The target is a bacterial protein containing a DUF1569 domain. Its binding site combines hydrophobic helical surfaces, proline-rich loops and a cluster of histidines.

Target sequence: MPTIFDPAARAGLMTRVGALAPEAPRRWGRMDAPLMLAHLTEALRMATGDLPIAPRGGPLSWPPVRHAIIHWLPFPKGAPTAPELLSRAAVDFDVERRQLAGLLERVAAPAHTFGAHPAFGTLSREDWGVLIYRHMDNHLRQFSA

The starting design is a 63-residue minibinder with three helices: GEDDEVREFLEFLQTPEGPRELYAAFYGLSADPDDIDFDDDFDDEDFTEEFIRRFLEFFARNQ

Backbone model:
Amino acid sequence: MPTIFDPAARAGLMTRVGALAPEAPRRWGRMDAPLMLAHLTEALRMATGDLPIAPRGGPLSWPPVRHAIIHWLPFPKGAPTAPELLSRAAVDFDVERRQLAGLLERVAAPAHTFGAHPAFGTLSREDWGVLIYRHMDNHLRQFSA
Amino acid sequence: GEDDEVREFLEFLQTPEGPRELYAAFYGLSADPDDIDFDDDFDDEDFTEEFIRRFLEFFARNQ
């Protein structure tokens, strides 16, 4: 299972981001490519602690459940939408890519410590590494990247 | 115990909140799961059935 703590995996993700055009067609969902990158930036700001979110609790935070979900089960296809994602204005596309690259290196740094995930609660560093990779990979595939 | 947690999670997936919370977690959404909407071509019942089947297979293989 790839993880963002592997430098080759991070470089691969950023190569795919770098090849993405602002007008790239989406394969599913409702976000265009600039909004998708802004969404990835927000998710990484959650992981860096710049955007603190209290965990909601519940069954996804139970260790056997989250372990199976994060490490073993296929990432679900389809794309849920929230109204606020559709109304969010993206900044400049190149700015979003540079911010994403910087945030990815910050969360991958050996000294970085993670807070809680809104749904999964307190995760190990290993879990965060796999989850972030799979989340970015899924959205890049959403745009054939 | 673990068996109780697995059972309660599977019951949760069969509530209206279950699929929404699961997708929010996978897609990195911090939005309220009750506000999440799915594309017209998404079949959440088919996904939920397949997810439950694979989830149970995971625990059977790791016994």

All structures and binding outcomes below are computed predictions, and experiments might show otherwise.

## Variant 1: E8→H/D39→K

In the starting design, E8 of helix 1 lies against target W62, and loop residue D39 forms a salt bridge with target R30. The predicted verdict on E8→H/D39→K is an impaired binder, so the start remains the working design. No reliable binding mode emerges. Lysine may repel R30, although the two edits are not tested separately.

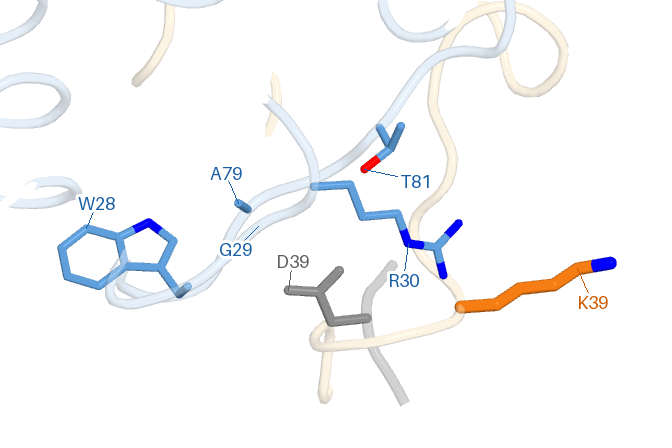
D39→K is overlaid on the earlier pose near target W28, R30 and T81, with the old side chain gray, the new one orange and target residues blue. Only one of the repeated predictions is pictured each time, with dashes for its possible hydrogen bonds; the description keeps to bonds found in a majority of the models.

## Variant 2: F58→A

F58, in helix 3, touches target A68 and W72. With F58→A, the binder should bind more avidly than the working design, and the edit is kept. A58 retains W72, which binder F59 and N62 now also reach, while F55 loses target V65. Removing the ring probably lets the tryptophan settle against the helix.

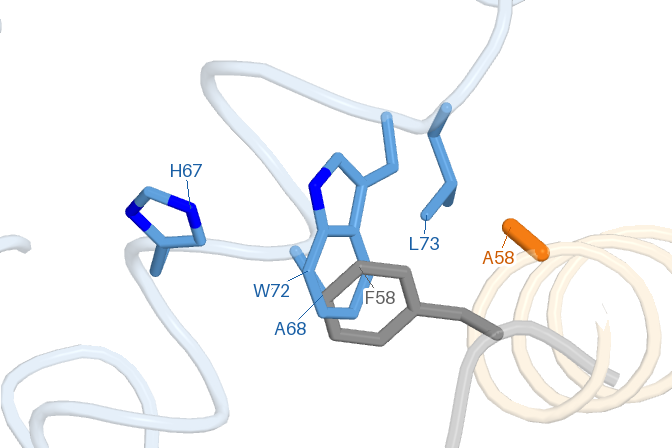
F58→A is shown beside target A68, W72 and L73.

## Variant 3: R7→E

R7, in helix 1, has no lasting contact with the target. Computed binding for R7→E is essentially unaltered, and arginine stays. Glutamate also finds no partner, which may explain why the charge reversal matters so little.

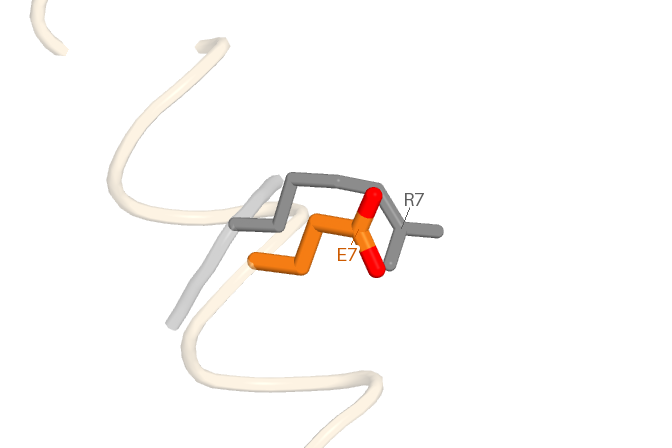
R7→E is shown with no target residue close enough to draw.

## Variant 4: D44→P

D44, in helix 3, likewise lacks a steady target partner. The D44→P form is predicted to grip the target more tightly and becomes the working design. Proline makes no persistent contact, but binder L29 gains a backbone hydrogen bond to target R56. The benefit is presumably indirect, perhaps through stiffening the beginning of the helix.

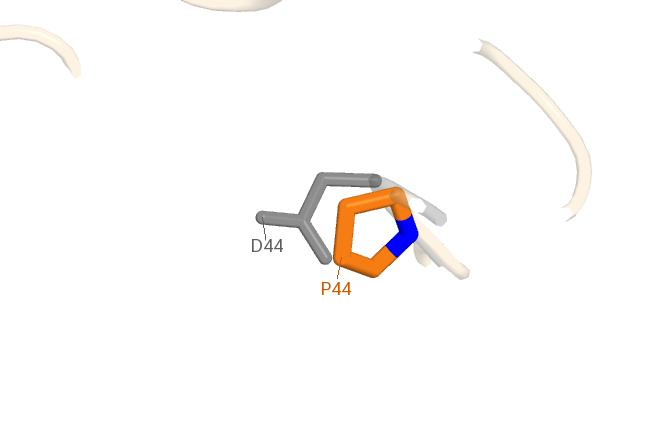
D44→P is shown with no target residue within drawing range.

## Variant 5: N62→V

N62, near the end of helix 3, rests on target W72. The modelled verdict on N62→V is a severely impaired binder, and the edit is discarded. Valine still meets W72. Elsewhere, binder Y23 gains a hydrogen bond to the backbone of target P80, and binder A25 loses its backbone bond to target H117. A β-branched, nonpolar residue may suit this helix end poorly.

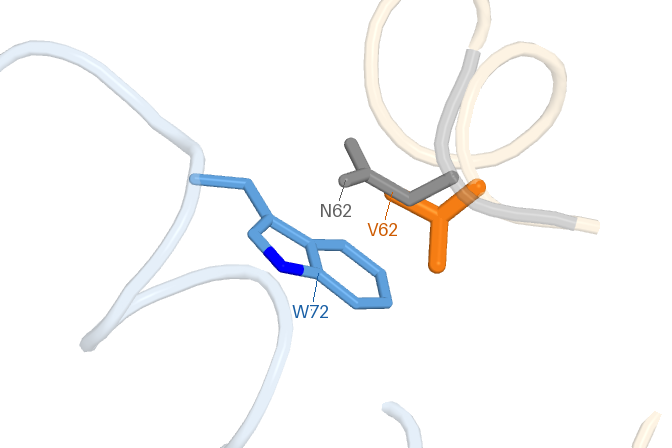
N62→V is shown beside target W72.

## Variant 6: F59→W/N62→H

Binder F59 and N62 both contact target W72. With F59→W/N62→H, the binder should bind more avidly, and both edits carry forward. W59 spans target P64, A68 and W72, while H62 stays on W72. The larger indole plausibly covers more hydrophobic surface, though neither edit can be credited alone.

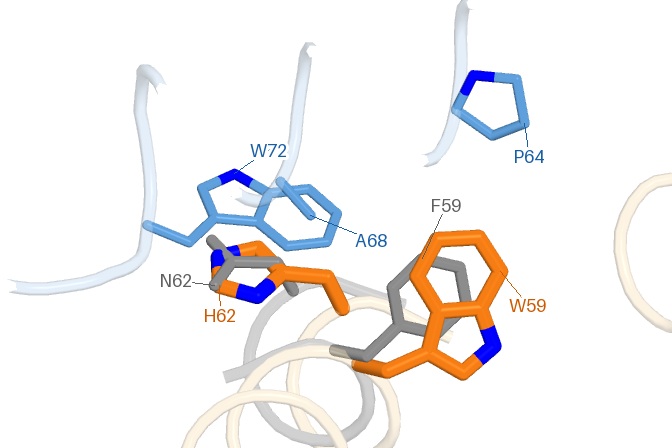
F59→W/N62→H is shown with target P64, A68 and W72.

## Variant 7: I36→E

Loop residue I36 only grazes target A82 and P83. Computed binding for I36→E is much weaker, so isoleucine stays. Glutamate holds no steady contact. Despite some new contacts elsewhere, binder Y27 loses target H39 and H139, and binder A31 loses its packing against target E84. Another charge in this acidic loop may disturb its placement.

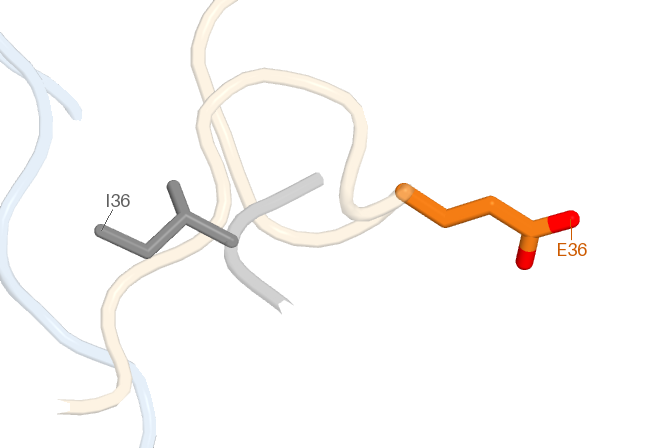
I36→E is shown with the old binder overlaid on the new pose and no target residue close enough to draw.

## Variant 8: P33→Y

P33, in the same loop, lies against target R56. The P33→Y form is predicted to grip far less tightly and is dropped. Tyrosine keeps R56, and a few contacts form elsewhere, but binder A31 again ceases to pack against target E84. The contacts hardly explain so large a loss; proline's rigidity may shape the loop.

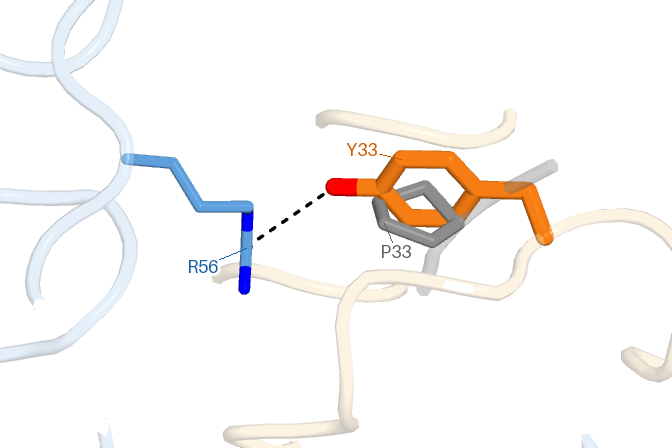
P33→Y is shown beside target R56.

## Variant 9: L29→Q/F42→I

Within the binder's loop, L29 nestles against target E84 and L85, while F42 brushes target A79. For L29→Q/F42→I, the predicted verdict is a greatly impaired binder, and neither edit is kept. The complex cannot be modelled with confidence. Losing leucine's hydrophobic contact is a plausible cause, but losing the aromatic ring could also matter.

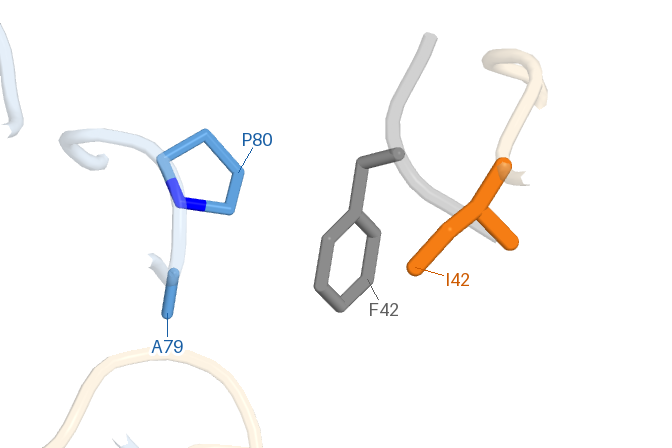
F42→I is overlaid on the earlier pose near target A79 and P80.

## Variant 10: A25→D

A25, in helix 2, sits against target F120. With A25→D, the binder should bind far less avidly than the working design, which stands. No dependable placement is found. Aspartate would probably bury a charge in a tight, largely nonpolar space.

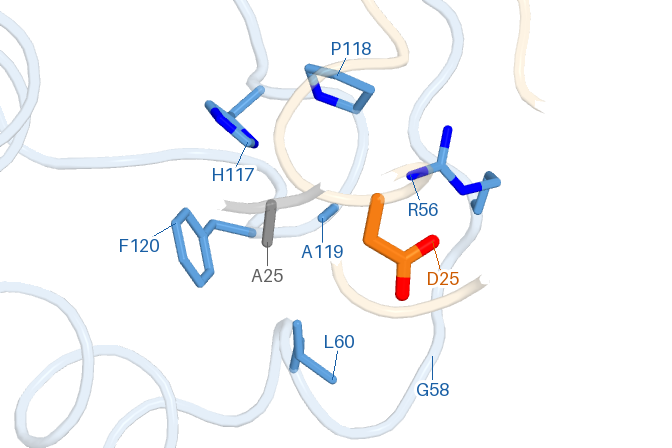
A25→D is overlaid on the earlier pose near target L60, H117 and F120.

## Variant 11: E8→Q

Binder E8 still leans on target W62. Computed binding for E8→Q is about the same, and glutamate is retained. Glutamine preserves the contact while several others shift, suggesting that W62 uses the side chain's length more than its charge.

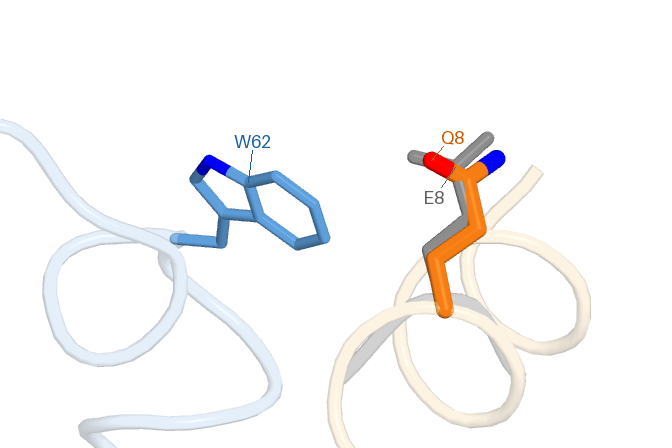
E8→Q is shown beside target W62.

## Variant 12: I36→L

Binder I36 makes only marginal contact with target A82 and P83. The I36→L form is expected to grip about as tightly, and is not adopted. Leucine meets target P80 and A82, binder L22 reaches target I69, and binder D37 forms a salt bridge with target R30. Set beside I36→E, this suggests that hydrophobic character matters more here than exact shape.

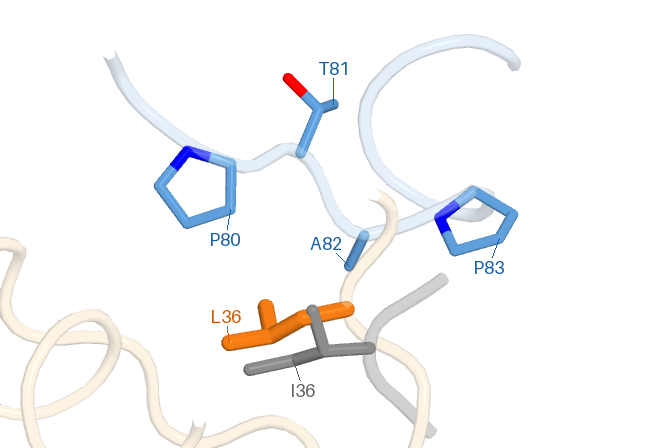
I36→L is shown with target P80, T81, A82 and P83.

## Variant 13: F55→A

F55, in helix 3, presses against target A68 and L73. The computed verdict on F55→A is a severely impaired binder, so phenylalanine remains. The variant has no convincing bound arrangement, probably because a methyl group cannot fill the space that the ring fits.

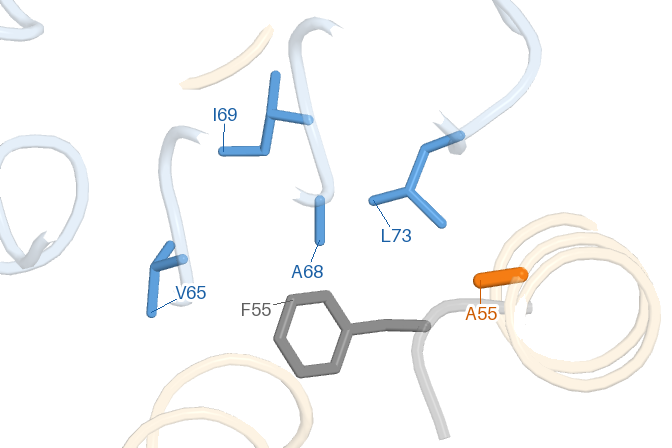
F55→A is shown with target V65, A68, I69 and L73.

## Variant 14: F55→W

F55→W enlarges the same ring, beside target A68 and L73. This binder should bind far less avidly than the working design and is set aside. Its position on the target is uncertain. The indole may be too bulky, which together with the alanine result implies a narrow tolerance for size.

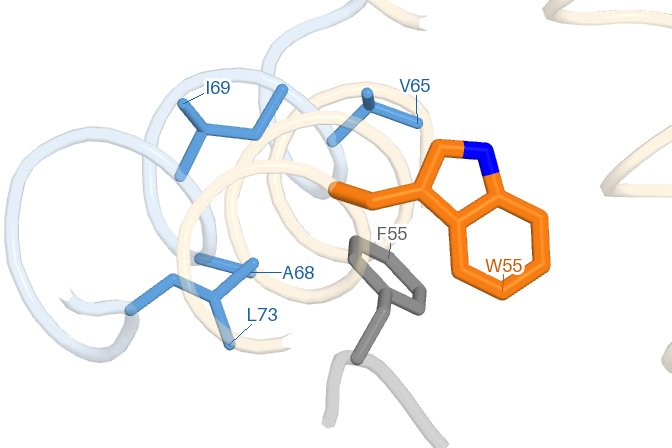
F55→W is overlaid on the earlier pose near target V65, A68, I69 and L73.

## Variant 15: F26→L

F26, in helix 2, contacts target I69, F75 and P76. Computed binding for F26→L is roughly unchanged, and phenylalanine stays. Leucine keeps F75 and P76 but gives up I69. Binder L22 takes up that contact, which may compensate.

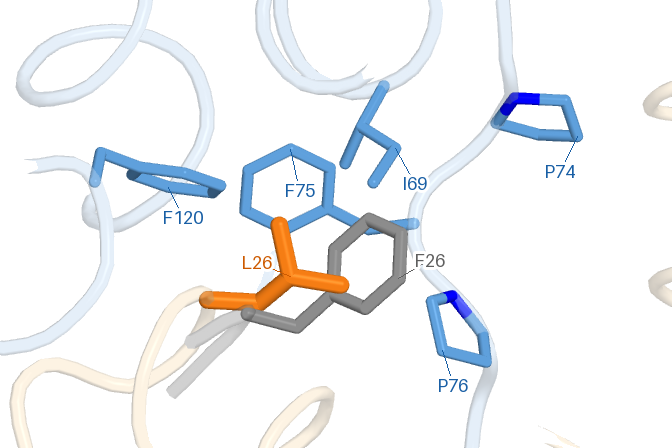
F26→L is shown with target I69, F75 and P76.

## Variant 16: G28→I/D35→A

In the binder's loop, G28 scarcely reaches target M46 and H117, and D35 skims target P83. The G28→I/D35→A form is predicted to grip more tightly, and both edits are kept. I28 contacts target A43, H117, L131 and H135, while A35 rests on P83. Binder F26 adds target P74, and Y27 hydrogen-bonds to the backbone of target G78. Filling a vacant pocket and removing a loop charge may both contribute.

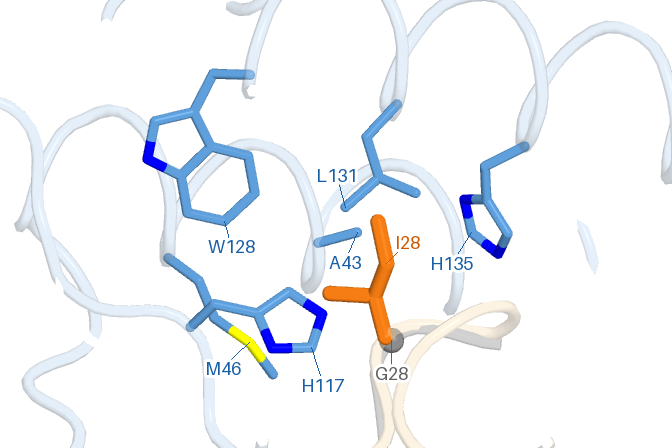
G28→I is shown among target A43, H117, L131 and H135.

## The resulting design

The best design is variant 16, which carries G28→I/D35→A/D44→P/F58→A/F59→W/N62→H. Its interface is modelled confidently, and it is predicted to bind far better than the start.

Final sequence: GEDDEVREFLEFLQTPEGPRELYAAFYILSADPDAIDFDDDFDPEDFTEEFIRRFLEAWARHQ

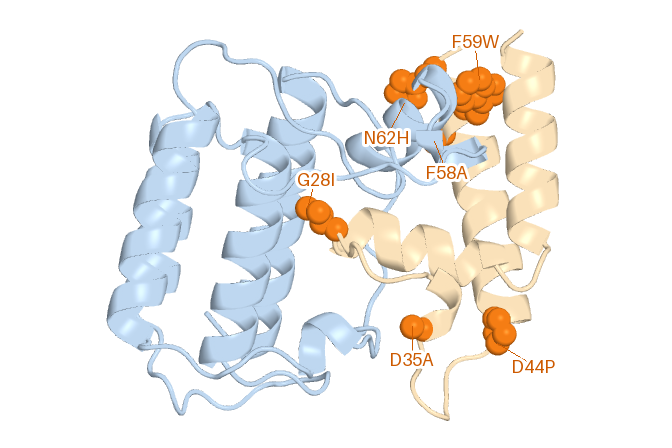
The final complex is shown with the target pale blue, the binder pale orange and side chains that differ from the start as orange spheres.

The predictions favor broad hydrophobic coverage of the target from P59 to P76, supplied by binder F9, F12, F26, F51 and F55. Position 55 prefers phenylalanine to either alanine or tryptophan, whereas 26 accepts leucine. Around target W72, the favored arrangement is a small residue at 58, with tryptophan at 59 and histidine at 62 as a pair.

At the target's histidine cluster, binder Y27 supplies hydrogen bonds, flanked by a small A25 and hydrophobic I28 and L29. Binder E21 pairs with target R56. The models also favor proline at 33 and 44 and an aliphatic side chain at 36. They argue against acidic residues at 25 or 36, tyrosine at 33 and valine at 62, and against the combinations E8→H/D39→K and L29→Q/F42→I.